Designing a minibinder for a bacterial DinB-like protein

The surface covered by the binder runs along a helical stretch near the target's C-terminus, where nonpolar side chains mix with polar and charged ones. It also takes in the N-terminus, a short strand and neighbouring loops. The target is a bacterial DinB-like domain-containing protein, or possibly one domain of it, and the binder lays two helices across it, 67 residues in all.

Target sequence: MNNQMILTLITNGKDGLVGTFNAVPDDKLNWKPLDNGRTALDLFSEAAQTTKMVAEMSQSRGETKPSRELFGQMKTEREAWTKQIALDAMQTNFAALSAAIESLSEEELSQTVTLAMGGGMTLPLAGWIMMSYRTYVSRFAQINYIQTLYGDFDSH

Starting binder: NEIEELMELLIQLIIFAAIEVAEEFREIFGKDDDDDDEKKQKRIQIKRQMYAQEMRIMMRDMKSLME

Predicted starting complex, target first:
Amino acid sequence: MNNQMILTLITNGKDGLVGTFNAVPDDKLNWKPLDNGRTALDLFSEAAQTTKMVAEMSQSRGETKPSRELFGQMKTEREAWTKQIALDAMQTNFAALSAAIESLSEEELSQTVTLAMGGGMTLPLAGWIMMSYRTYVSRFAQINYIQTLYGDFDSH
Amino acid sequence: NEIEELMELLIQLIIFAAIEVAEEFREIFGKDDDDDDEKKQKRIQIKRQMYAQEMRIMMRDMKSLME
């Protein structure tokens, strides 16, 4: 598994997500699609927190693993976040993740890690790192679609 | 090859995200048991479009790496 290919994908995903998030006007950051949907700010803040979680897992070579309690703590934490707090968190957390990925050998990336979430799943450490990439792309798609719901049809 | 390995990992991550284990992996609209049938169908259609766009972006990026 090549850490530079992983860095390229993750960086593109993060930059895309940050770009589309910055295109959301301040008065739309907390708008709930269909009255009960997640907000653009909540989606972005979650991605910033996931970046930290994956950075810690990567730094520990898979020894530090998320728990169900952690996800509840993350949700409570981001409920208080402003746009600038979320942007600062993403910048800090992504720098940590990038540094962790650069420090990992191909052998370390290939070591398997089992998480209890989702009924138990085993992937190489590289696979769990790619969770950040998938999160960036997923949250980009969700925020971009929220934009179309309030009338912004640019791809950002 | 390494690109094929990344594609397989991404597919597994999409399957993992479809499992309702933690709130950060849940659908954008939360629970749908409080909505009428029309609102539920609109949410399902929106979710399909979001996943389709996600898939297109990932495929584009993987194609770019093959260059």
């Amino acid at each position: 598994m090549n850490n530079q290919m992983i860095l390229t994908l993750i960086t593109n995903g993060k930059d895309g997500l940050v770009g589309t998030f910055n295109a959301v006007p301040d008065d739309k950051l907390n708008w709930k699609p269909l009255d009960n949907g997640r907000t653009a700010l909540d989606l972005f803040s979650e991605a910033a927190q996931t970046t930290k979680m994956v950075a810690e897992m990567s730094q520990s070579r898979g020894e530090t693993k998320p728990s169900r309690e952690l996800f509840g703590q993350m949700k409570t934490e981001r409920e208080a976040w402003t746009k600038q707090i979320a942007l600062d968190a993403m910048q800090t957390n992504f720098a940590a993740l990038s540094a962790a990925i650069e420090s990992l050998s191909e052998e370390e990336l290939s070591q398997t890690v089992t998480l209890a979430m989702g009924g138990g799943m085993t992937l190489p450490l590289a696979g769990w790192i790619m969770m950040s990439y998938r999160t960036y792309v997923s949250r980009f798609a969700q925020i971009n679609y929220i934009q179309t719901l309030y009338g912004d049809f640019d791809s950002h | 090859n390494e690109i094929e390995e990344l594609m397989e990992l991404l597919i597994q991550l999409i399957i993992f995200a479809a499992i309702e284990v933690a709130e950060e992996f849940r659908e954008i609209f939360g629970k749908d048991d409080d909505d009428d049938d029309e609102k539920k169908q609109k949410r399902i259609q929106i979710k399909r479009q979001m996943y389709a766009q996600e898939m297109r972006i990932m495929m584009r990026d993987m194609k770019s790496l093959m260059e």

All structures here are computed, as is every verdict on whether a change strengthens, weakens or maintains binding; nothing is measured. Each trial makes one or more replacements in the reference, the best design so far, and is compared with it.

Trial 1. Q: Binder E54, in the second helix, forms a salt bridge with target R134 and rests against V137 and S138. E54Y would impair predicted recognition of the target. True? A: True, recognition is predicted to suffer, and the starting design remains the reference. The variant has no reliable modelled placement on the target. Tyrosine is bulky and uncharged, so the likely costs are crowding and the loss of a partner for the arginine.

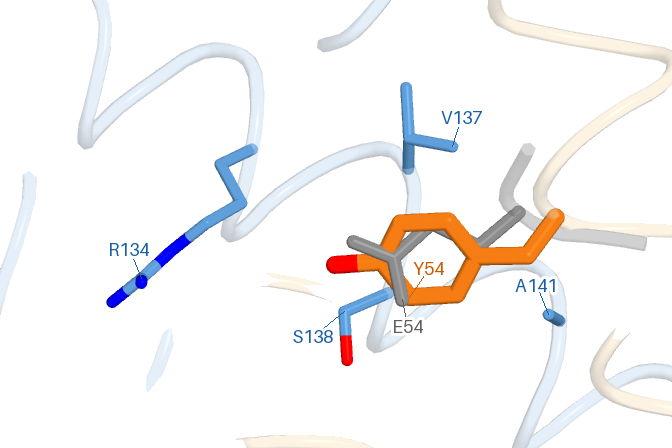
E54Y near target R134, V137, S138 and A141, with the old side chain gray, the new one orange and target residues blue, as in all close-ups. These views use one predicted model apiece and draw its polar contacts as dashes; some don't hold up in repeat predictions, and the text doesn't count them.

Trial 2. Q: Binder F16 lies against target M117, M121, W128 and M131, while binder E23 and E54 pair with target K75 and R134. I need predicted binding at least as good as the reference's. Does F16M/E23I/E54K clear that bar? A: No, it is predicted to fall short and is dropped. Its position on the target is uncertain. A lysine facing R134 could be repelled, but an aromatic ring and another acid disappear too, so no single replacement can be blamed.

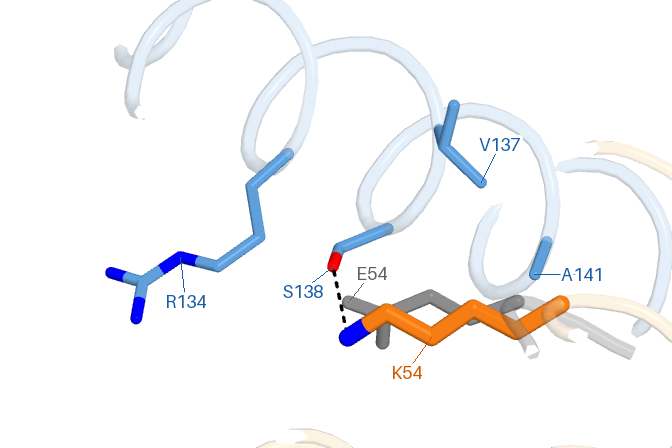
E54K with target R134, V137, S138 and A141.

Trial 3. Q: Binder A17 grazes target R134, binder Q53 touches target A141 and hydrogen-bonds to N144, and binder L65 meets target L9. Could A17E/Q53I/L65Y weaken the modelled interaction? A: Unlikely; it should stay similar, and the reference is unchanged. Binder E17 forms salt bridges with target R134 and R139 but sits near the like-charged E46. Binder I53 touches target A141 and Y145, and binder Y65 reaches target M5. Gains and losses may cancel, or each may be small.

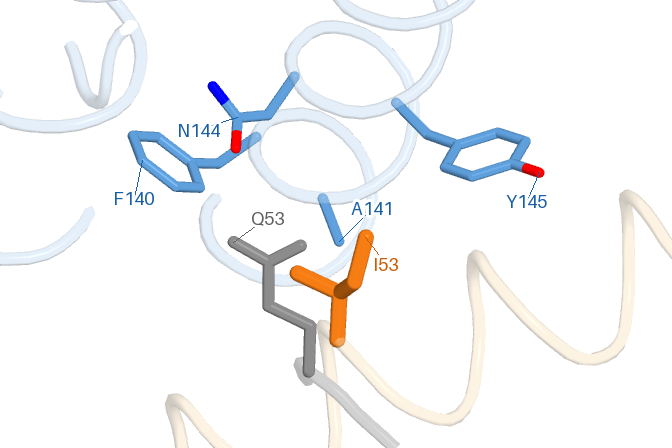
Q53I with target F140, A141, N144 and Y145.

Trial 4. Q: Binder L9, in the first helix, sits against target P124 and G127. L9S would impair predicted recognition. True? A: True, the prediction is for poorer recognition, so leucine stays. No dependable complex emerges. Serine is small and polar, and probably cannot cover the surface left open by the target's glycine.

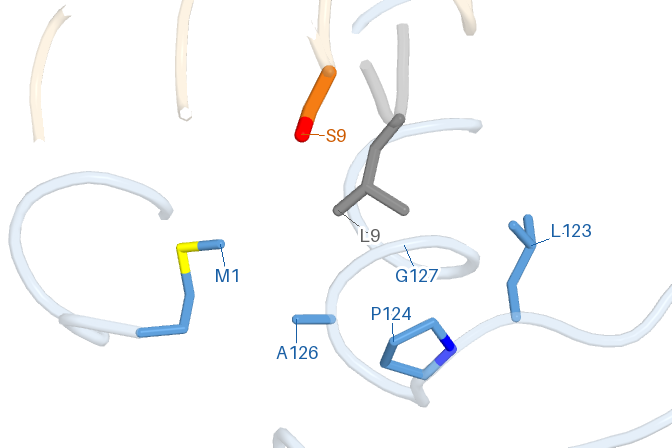
L9S with target M1, L123, P124, A126 and G127.

Trial 5. Q: Binder M50, in the second helix, leans on target Q142 and Y145. Does M50Q at least match the reference in predicted binding? A: Yes, it is predicted to surpass it by a wide margin and becomes the reference. Glutamine keeps both contacts and adds a hydrogen bond to the backbone of target Q142. The binder also shifts: its E20 pairs with target R134, its E5 hydrogen-bonds to the backbone of target M1, and its E24 and F25 leave target F71. An amide of about methionine's length plausibly suits this partly polar spot, though the new seating may share in the gain.

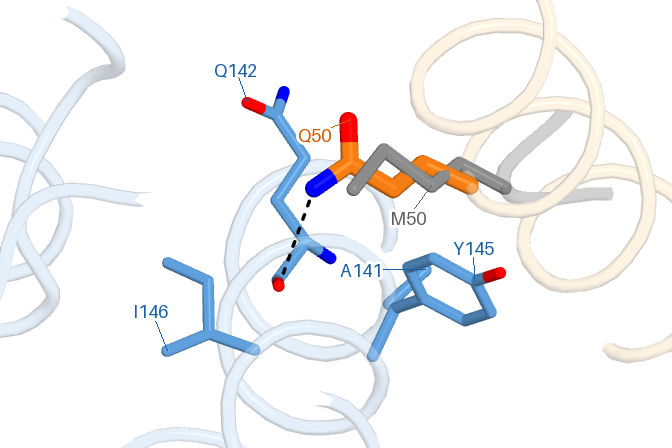
M50Q with target A141, Q142, Y145 and I146.

Trial 6. Q: Binder L9 now touches target M1, P124, A126 and G127. Could L9I weaken the modelled interaction? A: Unlikely; it should strengthen it, and L9I joins M50Q in the reference. Isoleucine gives up target P124 and picks up M130. It is as large and nonpolar as leucine but branches closer to the backbone, which may fit the shallow surface around target A126 and G127 more snugly.

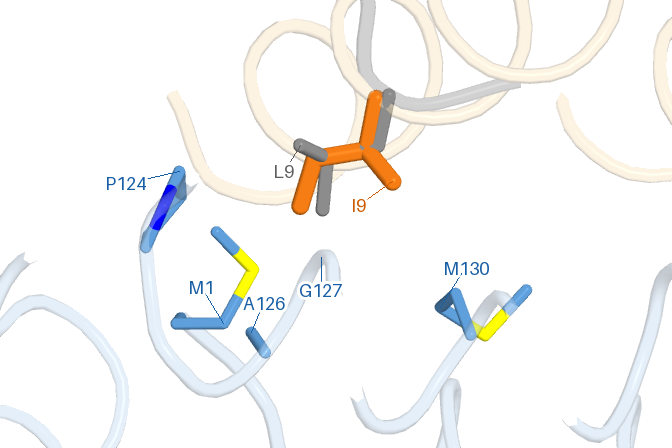
L9I with target M1, P124, A126, G127 and M130.

Trial 7. Q: Binder I9 contacts target M1, A126, G127 and M130. I9M would impair predicted recognition. True? A: True, predicted recognition drops sharply, and isoleucine stays. Methionine touches the same residues, so its contacts do not explain the loss. Taken with the serine, leucine and isoleucine results, this suggests that the site prefers a compact, branched hydrophobic group to a long flexible one.

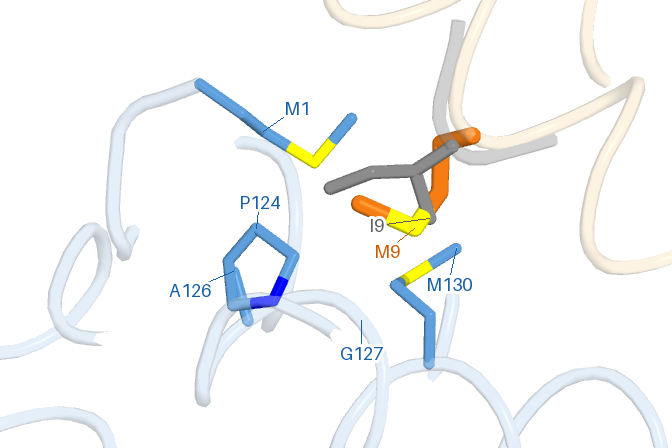
I9M with target M1, P124, A126, G127 and M130.

Trial 8. Q: Binder K42, early in the second helix, rests on L34 in a target loop. I want no loss of predicted binding. Does K42A meet that requirement? A: Yes, it is predicted to match the reference, though without a gain it is not adopted. Alanine only brushes target L34. Binder K39 and R43 also contact that leucine, which may make the lysine dispensable.

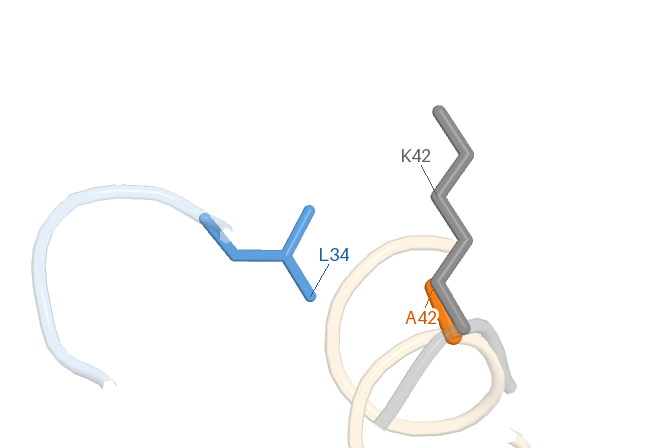
K42A with target L34.

Trial 9. Q: Binder E2 touches target M1 and N2, hydrogen-bonds to the latter and lies near the like-charged E106. Binder I3 skims target M5, and binder Q53 touches target A141 and hydrogen-bonds to N144. Could E2N/I3V/Q53I weaken the modelled interaction? A: Unlikely; it should be stronger, and all three replacements enter the reference. Binder N2 hydrogen-bonds to the backbone of target M1, with no charge to repel E106. Binder V3 settles against target M5, and binder I53 lies on target A141 and Y145. Charge relief and added nonpolar contact are both plausible causes, but no replacement is tested alone, and Q53I was also part of the neutral trial 3.

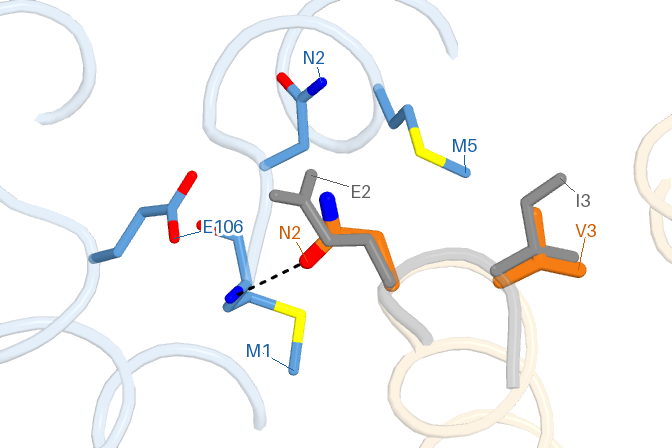
E2N/I3V with target M1, N2, M5 and E106.

Trial 10. Q: Binder E20 forms a salt bridge with target R134, and binder K42 and R43 both touch target L34. E20D/K42A/R43K would impair predicted recognition. True? A: True, recognition is expected to decline, and the reference stands. Binder D20 keeps the bridge and K43 still meets target L34, which A42 hardly reaches. Binder K39 loses its hydrogen bond to the L34 backbone, and binder Q12 leaves target L123. Since K42A was tolerated earlier, suspicion falls on the other two replacements or on the combination.

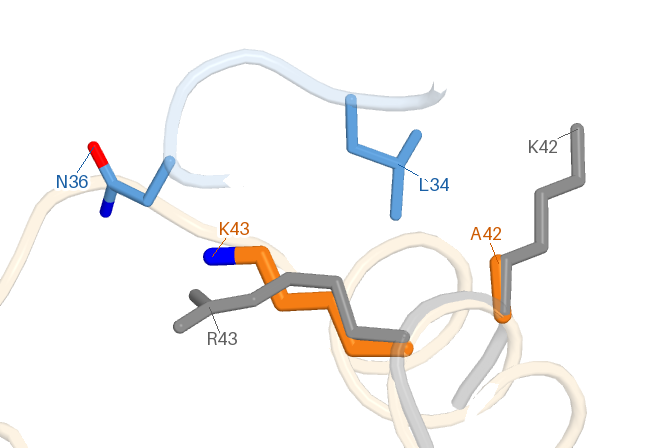
R43K and K42A with target L34 and N36.

Trial 11. Q: Binder N2 hydrogen-bonds to the backbone of target M1, binder L13 lies against target M130, M131 and R134, and binder E54 pairs with R134. Is N2D/L13S/E54D predicted to be at least as good as the reference? A: No, it falls far short in the prediction and is discarded. The binder finds no trustworthy placement. The replacements restore a negative charge near target E106, remove a hydrophobic side chain and shorten an acid; this trial cannot separate their effects.

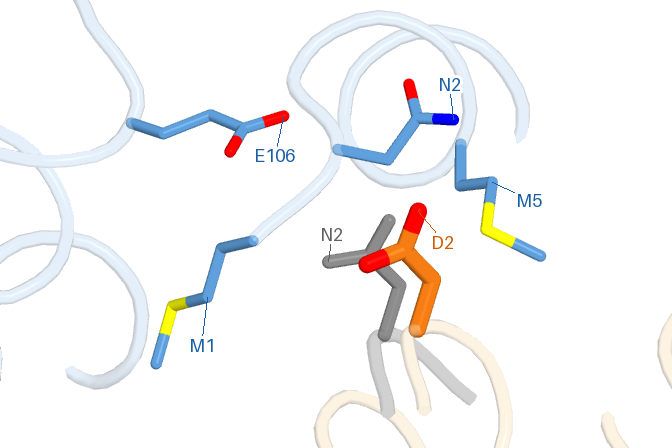
N2D with target M1, N2, M5 and E106.

Trial 12. Q: Binder E8, in the first helix, makes no lasting contact with the target. Could E8A weaken the modelled interaction? A: Unlikely; it should stay about the same, and the reference keeps E8. Alanine makes no lasting contact either, although binder Q12 slips off target L123. The position probably faces solvent, where either helix-friendly residue serves.

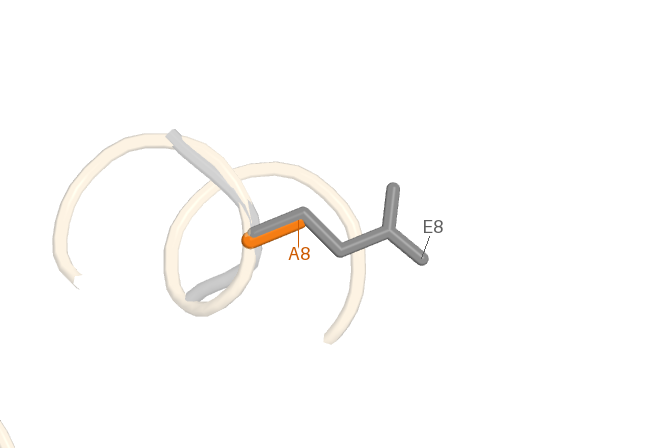
E8A, with no target residue close enough to be drawn.

Trial 13. Q: Binder Q12 touches L123 in the target's strand. Q12F would impair predicted recognition. True? A: Not true; predicted recognition holds steady, and the reference is retained. Phenylalanine contacts target M121 as well as L123. This seems to be a tolerant edge of the interface, where extra nonpolar contact earns little.

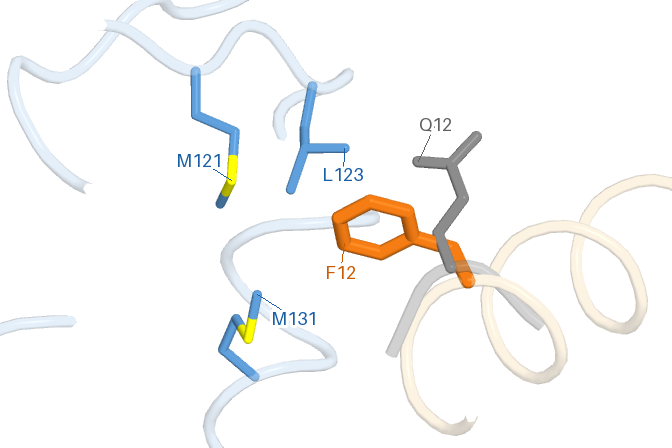
Q12F with target M121, L123 and M131.

Trial 14. Q: Binder K42 still rests on target L34, in a reference that now carries E2N/I3V/Q53I. Does K42A keep predicted binding at that level or better? A: Yes, it is predicted to match it and again is not carried forward. Alanine makes only glancing contact, binder V3 leaves target M5, and binder K39 loses its hydrogen bond to the target L34 backbone. That bond therefore seems unlikely to explain trial 10 by itself.

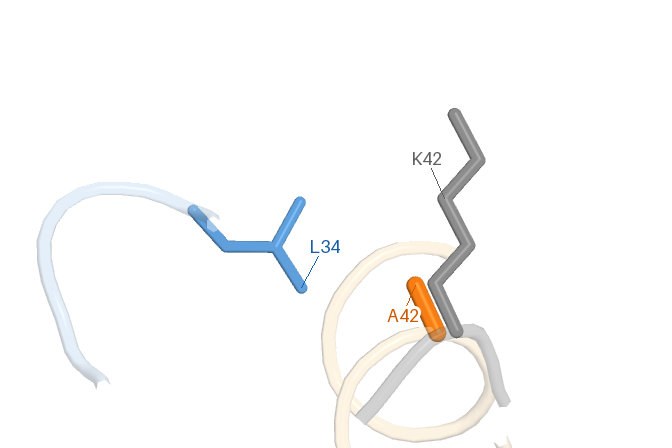
K42A with target L34.

Trial 15. Q: Binder L6, in the first helix, nestles against target M5, L9 and M130. Could L6P weaken the modelled interaction? A: Yes, it likely weakens it greatly, so leucine stays. Proline holds no stable contact, and binder N2 lets go of the target's N-terminus. New contacts elsewhere, including binder E20 with target R139, do not compensate. Proline lacks the backbone NH that a helix uses for hydrogen bonding, so it probably distorts this end of the helix as well as removing the leucine's contacts.

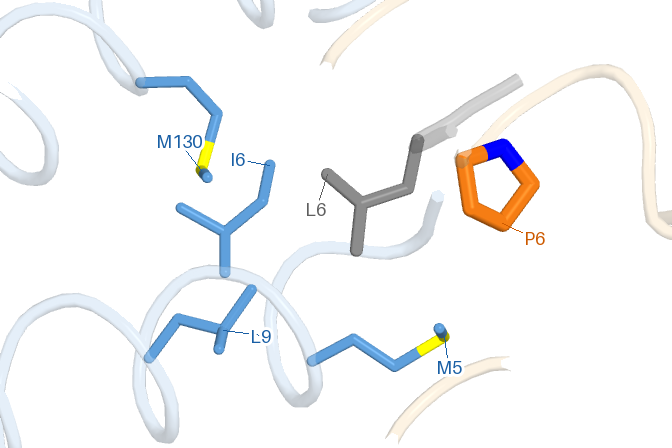
L6P with target M5, I6, L9 and M130.

Trial 16. Q: Binder E54 still pairs with target R134 and touches V137 and S138. E54D would impair predicted recognition. True? A: True, a large loss is predicted, and glutamate stays. The complex can no longer be modelled with confidence. Aspartate keeps the charge but is one carbon shorter and less favorable in a helix. Together with the tyrosine result, this suggests that the position needs both charge and reach. E54D alone could also account for trial 11.

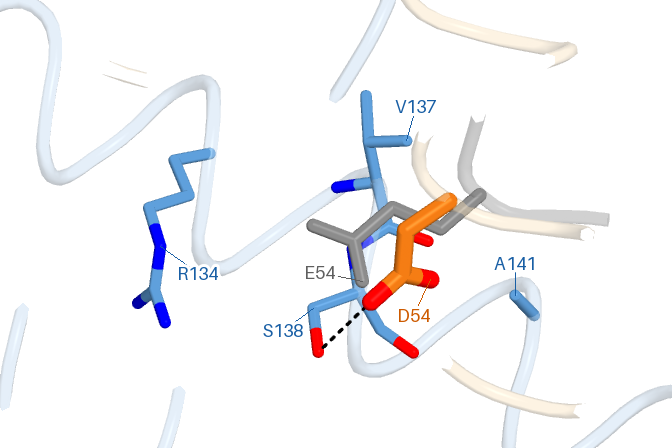
E54D with target R134, V137, S138 and A141.

The best design overall is the reference from trial 9, carrying E2N/I3V/L9I/M50Q/Q53I. It is predicted to bind far better than the starting design, and its interface is modelled with confidence.

Final binder: NNVEELMEILIQLIIFAAIEVAEEFREIFGKDDDDDDEKKQKRIQIKRQQYAIEMRIMMRDMKSLME

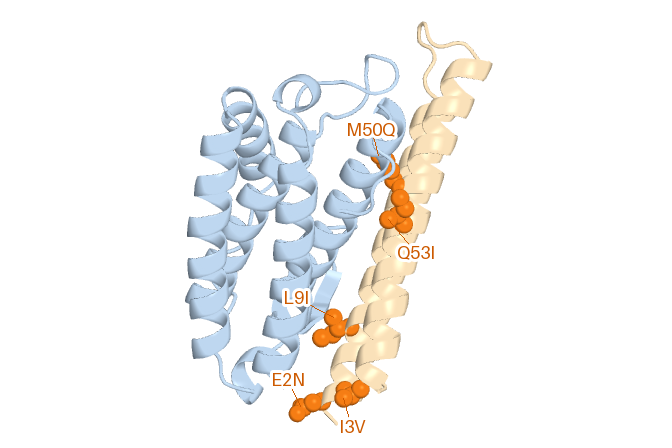
The final complex, with the target pale blue, the binder pale orange and side chains that differ from the start as orange spheres.

What does this target want from a binder? On the second helix, the predictions favor glutamate at 54, reaching target R134, and glutamine at 50, hydrogen-bonding to the backbone of target Q142. On the first, they favor isoleucine at 9, over target A126, G127 and M130, and keeping leucine at 6 against target M5, L9 and M130. Binder N2, V3 and I53 are favored as a set. Binder L13 and F16 cover target methionines and E20 pairs with target R134, but their individual worth is untested.

Binder positions 8, 12 and 42 tolerate the replacements tried singly, without predicted gain. The predictions argue against tyrosine or aspartate at 54, serine or methionine at 9, and proline at 6. At 9 and 54, even a chemically similar side chain can bring a large predicted loss, so shape and length appear to matter alongside polarity and charge.